# Shaping a minibinder against a Vibrio GrlR family protein

How does a helical protein grip a surface where greasy side chains sit among charges and exposed backbone? It must cover the nonpolar groups without leaving polar ones stripped of water and unpartnered. That is the problem a GrlR family regulatory protein from Vibrio poses for this 91-residue minibinder. Nothing here is measured experimentally; structures and binding effects alike are computational predictions.

Target sequence: MKEGIYQVSFLSSQCICGQGILVIKDGSVNGGDSGFIYSGKLYDRQGKCHVELMVKQWNERAESIFGAIDQFQLTLEANRVGDDHFTATGCIFNWPQARLTIEGQYLAQAA

Starting binder: LLNVDESELSPEDREVLRRLRRALDEGASDEELAEIYRLVGKATGKPRKLERMLKAAMKKNLSPAEKRNIIEILMFAFLQAMSREIARRHQ

The site is mostly loops. At the start, binder helix 4 lays I73 and F76 across target I65, F66, I69, F72, I92 and W95. Helix 3 meets the target's E60 to A68 stretch, and the binder's N-terminus reaches target N94 and W95. Each mutant is made from the running best, initially this design.

## A57→Q

Does a longer, polar side chain help at binder position 57, in helix 3? A57→Q leaves predicted binding about the same and is not kept. Alanine has no steady target contact, and glutamine only grazes target E63 and I65.

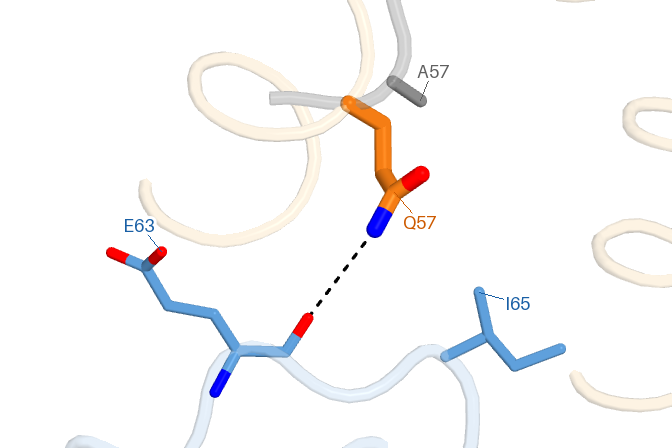
A57→Q, with the old side chain in gray, the new one in orange, and target E63 and I65 in blue. These views use one predicted model apiece and draw its polar contacts as dashes; the description keeps to bonds found in a majority of the models.

## A65→F

What does an aromatic ring do at position 65, in helix 4? In silico, A65→F is level with the running best, which stays. The ring rests against target Q14, as alanine does, and finds no new partner, while binder M53 loses contact with target I65.

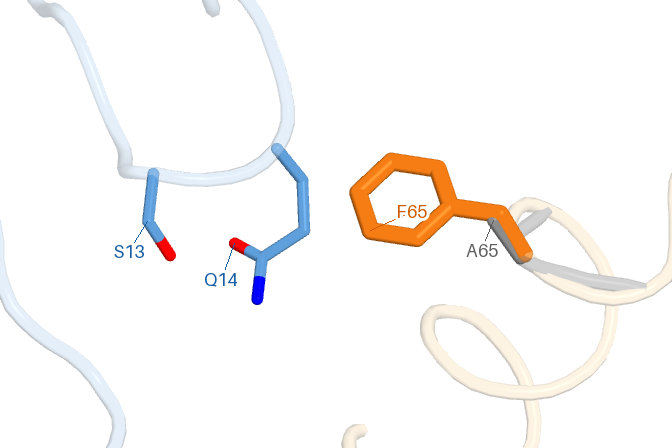
A65→F near target S13 and Q14, with the old binder laid onto the new pose.

## E66→F and I70→G

Suppose helix 4 gains a ring through E66→F and sheds a side chain through I70→G? The mutant underperforms in silico and is dropped. F66 merely brushes target Q14, where glutamate has no steady contact. Glycine gives up a light touch on target I65, and binder M53 loses I65 too. Glycine may also loosen the helix, but the two mutations cannot be judged separately.

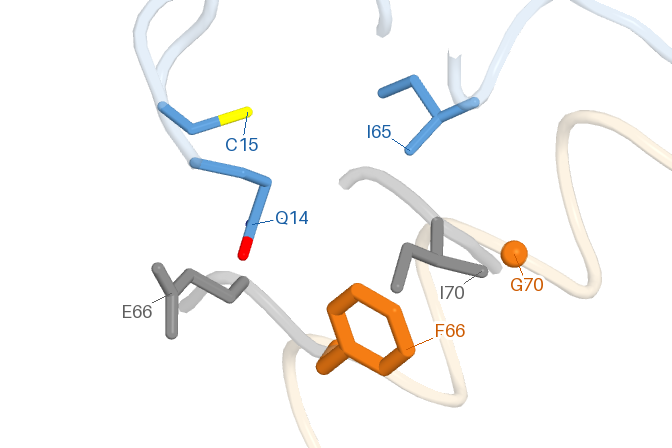
E66→F and I70→G beside target Q14, C15 and I65.

## E66→K and I73→V

What about a charge reversal, E66→K, with a smaller branched residue, I73→V, in the same helix? Predicted binding is stronger, and this mutant becomes the running best. K66 lightly touches target I65. V73 keeps isoleucine's contacts with target I65, F66 and I69 and adds W95, while binder L2 settles against target N94. Valine may let the helix seat better, though the credit belongs to the pair.

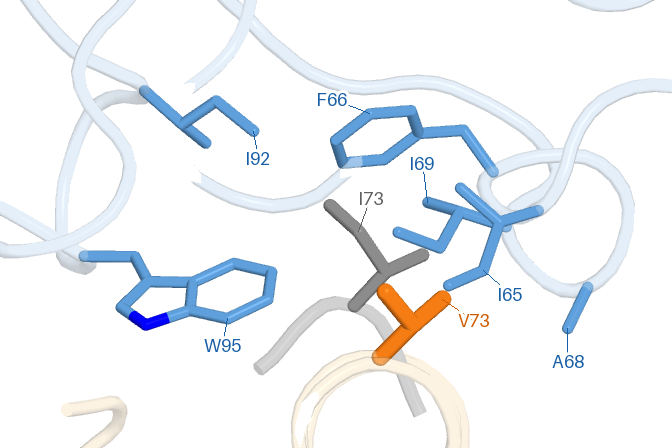
I73→V among target I65, F66, I69 and W95.

## N69→F

Should position 69, in helix 4, be polar or aromatic? N69→F outperforms the running best in silico and is carried forward. Asparagine, hydrogen-bonded to target S12 in the starting design, by now just leans on Q14. Phenylalanine spans target S12, Q14, I65 and F66. Binder V73 loses target I65, but the ring's wider nonpolar coverage probably more than compensates.

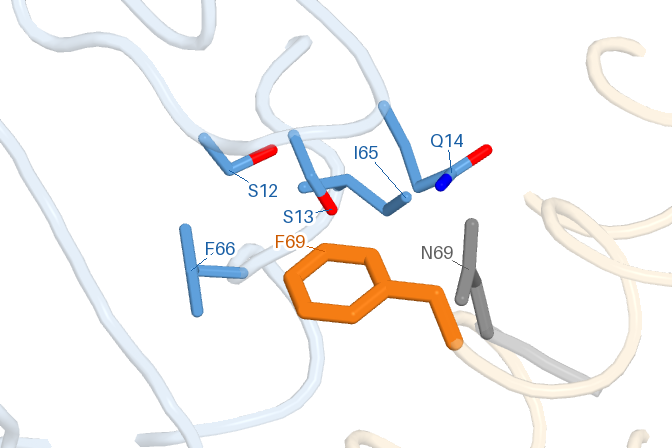
N69→F with target S12, Q14, I65 and F66.

## L1→V

Does it matter if the binder's first residue is shortened? With L1→V, predicted binding hardly moves, so leucine stays. Leucine lies against target W95 and forms a backbone hydrogen bond with N94; valine only skims N94. Binder K49 also loses its bond to the target E60 backbone. The contacts do not explain why these losses cost so little.

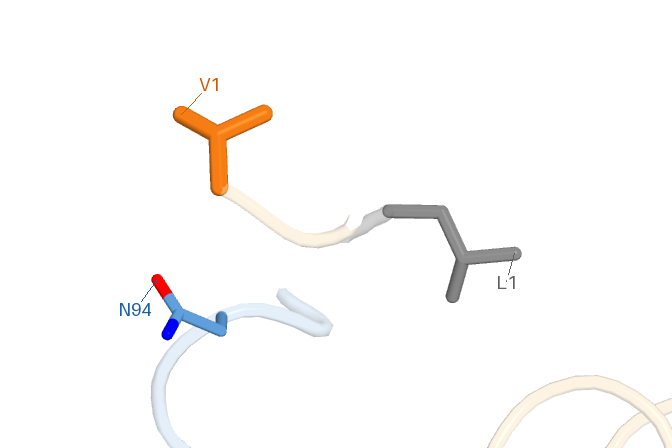
L1→V beside target N94, with the old binder laid onto the new pose.

## Q80→F

How does another amide-to-ring swap fare, farther along helix 4? Q80→F gives weaker predicted binding and is set aside. Glutamine hydrogen-bonds to the backbone of target Q71. Phenylalanine touches the same residue but cannot make that bond, which likely leaves a backbone group unpartnered.

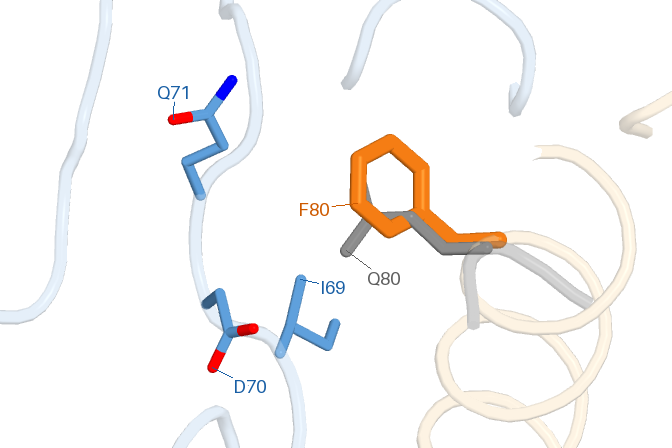
Q80→F near target I69, D70 and Q71.

## A77→G

What is a single methyl group worth in helix 4? The A77→G mutant underperforms in silico, so alanine remains. Its methyl nestles against target A68 and I69, which glycine scarcely reaches. Lost packing and a more flexible helix are both plausible causes.

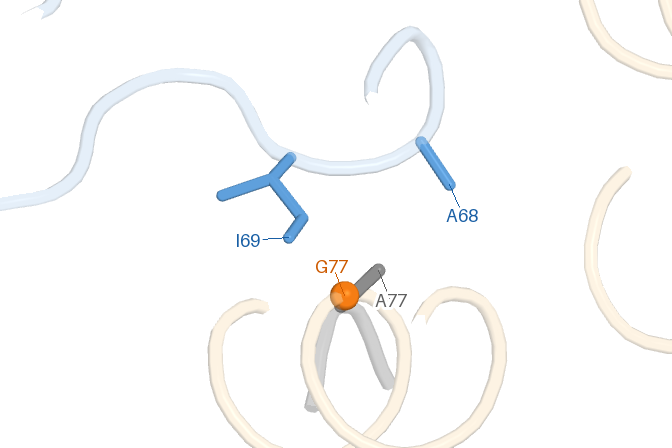
A77→G facing target A68 and I69.

## R84→K

Are two positive side chains interchangeable late in helix 4? R84→K makes little difference to predicted binding and is not adopted. Arginine forms a salt bridge with target D70, whereas lysine has no lasting contact, and binder F69 slips off target S12. The bridge apparently contributes little, as is common for exposed ion pairs.

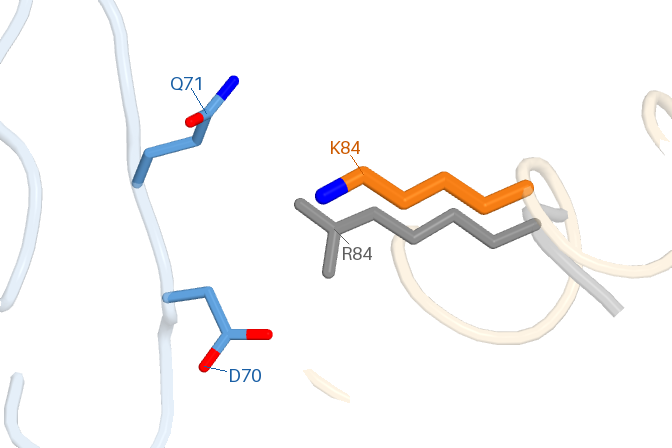
R84→K near target D70 and Q71.

## L50→A and E72→L

What happens when helix 3 loses a leucine, L50→A, and helix 4 gains one, E72→L? Predicted binding is far weaker, and the running best stands. Alanine gives up a faint contact with target A68. L72 keeps glutamate's contact with target W95 and adds Q97.

Elsewhere, binder F69 trades target Q14 for A98 and L100, and binder K49 gains a salt bridge to target E60. Binder L2 and V73 lose target N94 and W95, respectively. This mutant alone cannot show which mutation does the damage.

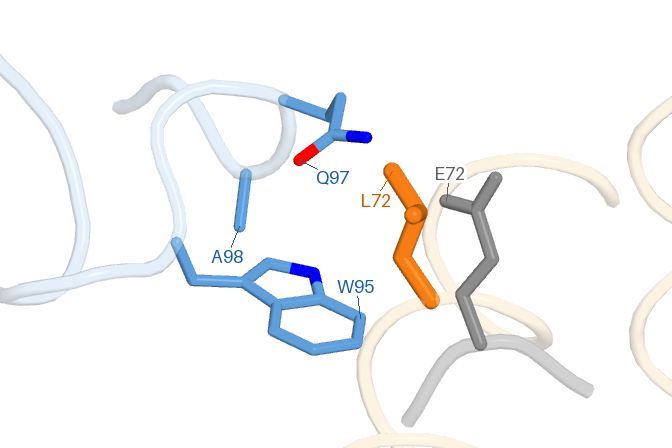
E72→L in the double mutant, with target W95, Q97 and A98.

## E72→L

And E72→L by itself? It roughly ties the running best in silico, so glutamate stays. Leucine again meets target W95 and Q97, now with a backbone hydrogen bond to W95. Binder L2, F69 and V73 suffer the same losses as before, while binder L50 sits more firmly on target A68. The earlier large drop therefore points to L50→A, alone or in combination, perhaps because L50 supports the binder's fold.

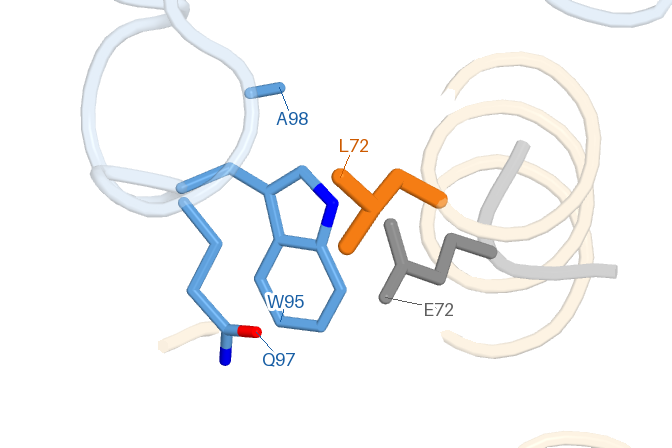
E72→L alone, with target W95, Q97 and A98.

## L74→R

How does a charge fare in place of leucine at position 74, in helix 4? L74→R underperforms by a wide margin in silico and is discarded. Leucine only grazes target A68, arginine grazes I65 and A68, and neighboring binder V73 loses target F66. Such small changes hardly explain the drop; arginine may be disturbing the binder's own hydrophobic packing.

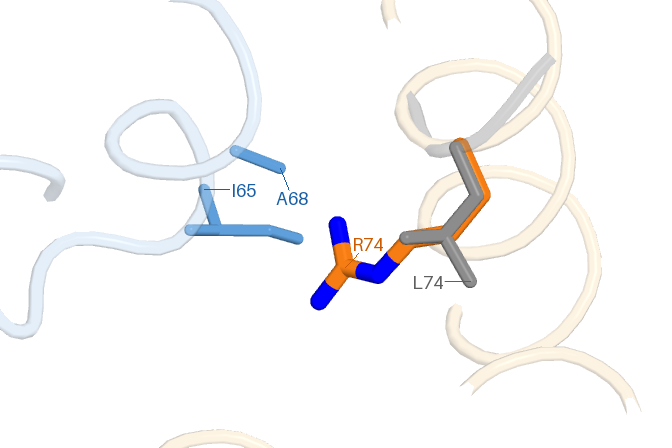
L74→R beside target I65 and A68.

## L1→M

What does a longer, unbranched side chain do at the N-terminus? L1→M strengthens predicted binding and joins the running best. Methionine lies against target W95, as leucine does, while the backbone hydrogen bond with target N94 passes from binder residue 1 to L2. Its flexibility may let both interactions sit more comfortably.

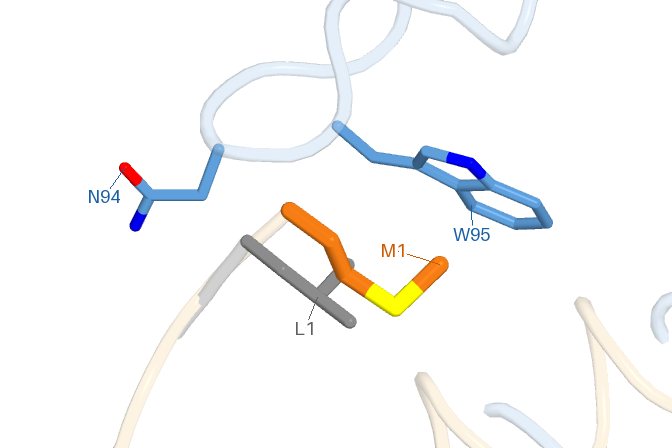
L1→M next to target N94 and W95.

## M53→Y and V73→L

What if helices 3 and 4 both gain bulk, through M53→Y and V73→L? The mutant has far weaker predicted binding, and neither mutation is kept. Tyrosine retains methionine's contacts with target G67 and A68 and adds hydrogen bonds to Q57 and the E60 backbone. L73 gains target I65 but loses W95; binder E72 also loses W95, and binder F76 loses target N94. The extra bulk may lift helix 4 off that loop, though either mutation could be responsible.

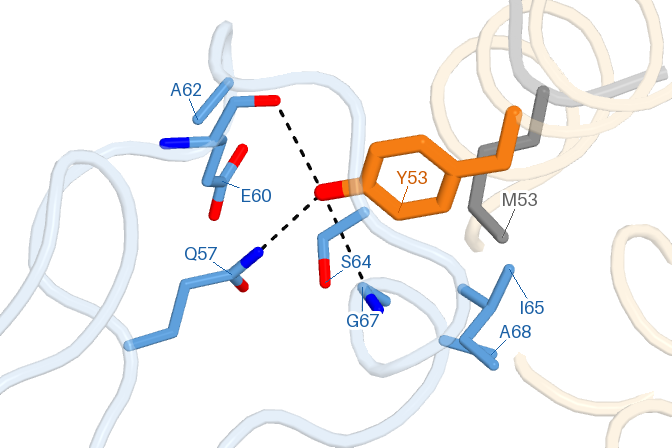
M53→Y among target Q57, E60, G67 and A68.

## M1→Q

Can a polar residue of similar length stand in for the N-terminal methionine? M1→Q underperforms in silico, and methionine stays. Glutamine loses target W95 and only brushes N94. A long nonpolar chain seems better suited here, although the W95 contact cannot be the whole story, since valine gives it up at no clear cost relative to leucine.

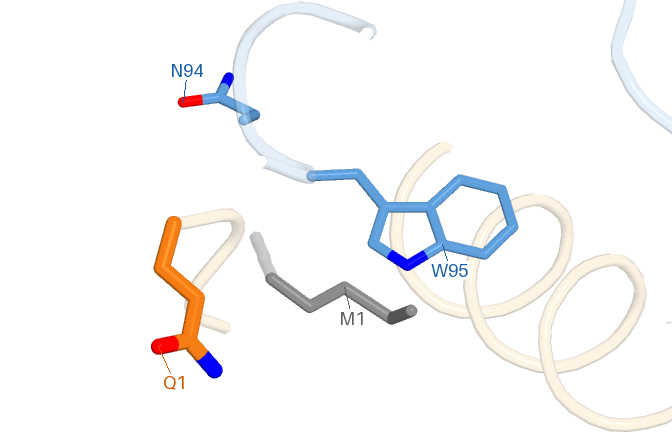
M1→Q next to target N94 and W95.

## V16→T and M53→I

What follows from a hydroxyl in helix 1, V16→T, plus a branched residue in helix 3, M53→I? Predicted binding weakens, leaving the running best unchanged. Position 16 has no steady target contact either way. I53 keeps target G67 and exchanges A68 for E63 and I65. Binder Y37, L50 and A56 gain contacts, but F69 loses target I65 and V73 loses target F66. Those losses may matter more, though threonine could also affect the fold.

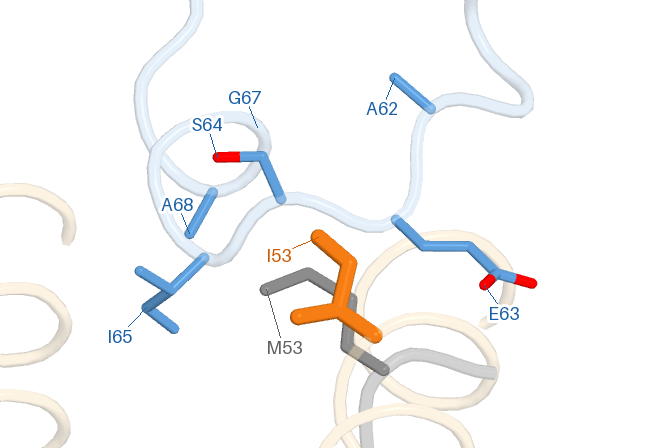
M53→I with target E63, I65, G67 and A68.

## What this target wants

The overall best carries L1→M, E66→K, N69→F and I73→V. It far outperforms the starting design in silico, and its interface is predicted with confidence.

Final binder: MLNVDESELSPEDREVLRRLRRALDEGASDEELAEIYRLVGKATGKPRKLERMLKAAMKKNLSPAKKRFIIEVLMFAFLQAMSREIARRHQ

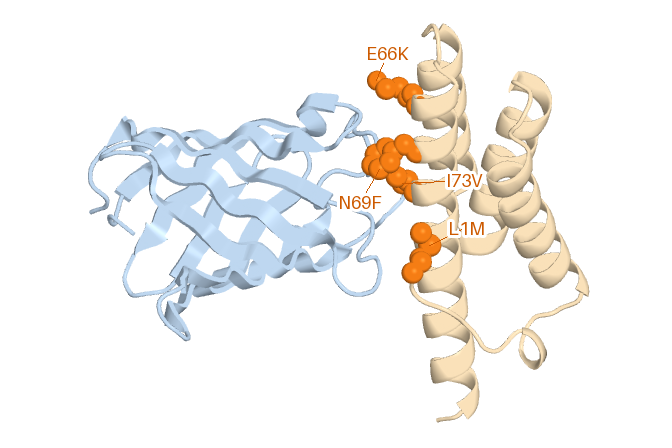
The final complex, with the target in pale blue, the binder in pale orange, and side chains that differ from the start as orange spheres.

The predictions favor a nonpolar face on binder helix 4: an aromatic ring at 69 over target Q14, I65 and F66, a compact valine at 73, and alanine at 77 against target A68 and I69. The case for valine rests on double mutants, and its gain is shared with K66. Binder F76, never varied, covers target I69, I92, N94 and W95. At position 1, methionine against target W95 fares best of the residues tried.

Around this face, the predictions favor a partner for the target's backbone, most clearly binder Q80 bonding to target Q71. Binder L2, K46, K49 and R52 also bond to backbone, though their worth is untested, while the R84 salt bridge appears dispensable.

They disfavor glycine at 77, a ring at 80, glutamine at 1 and, more sharply, arginine at 74 or added bulk at 53 and 73 together. They also favor keeping the binder's leucines at 50 and 74, which seem to matter despite scarcely touching the target.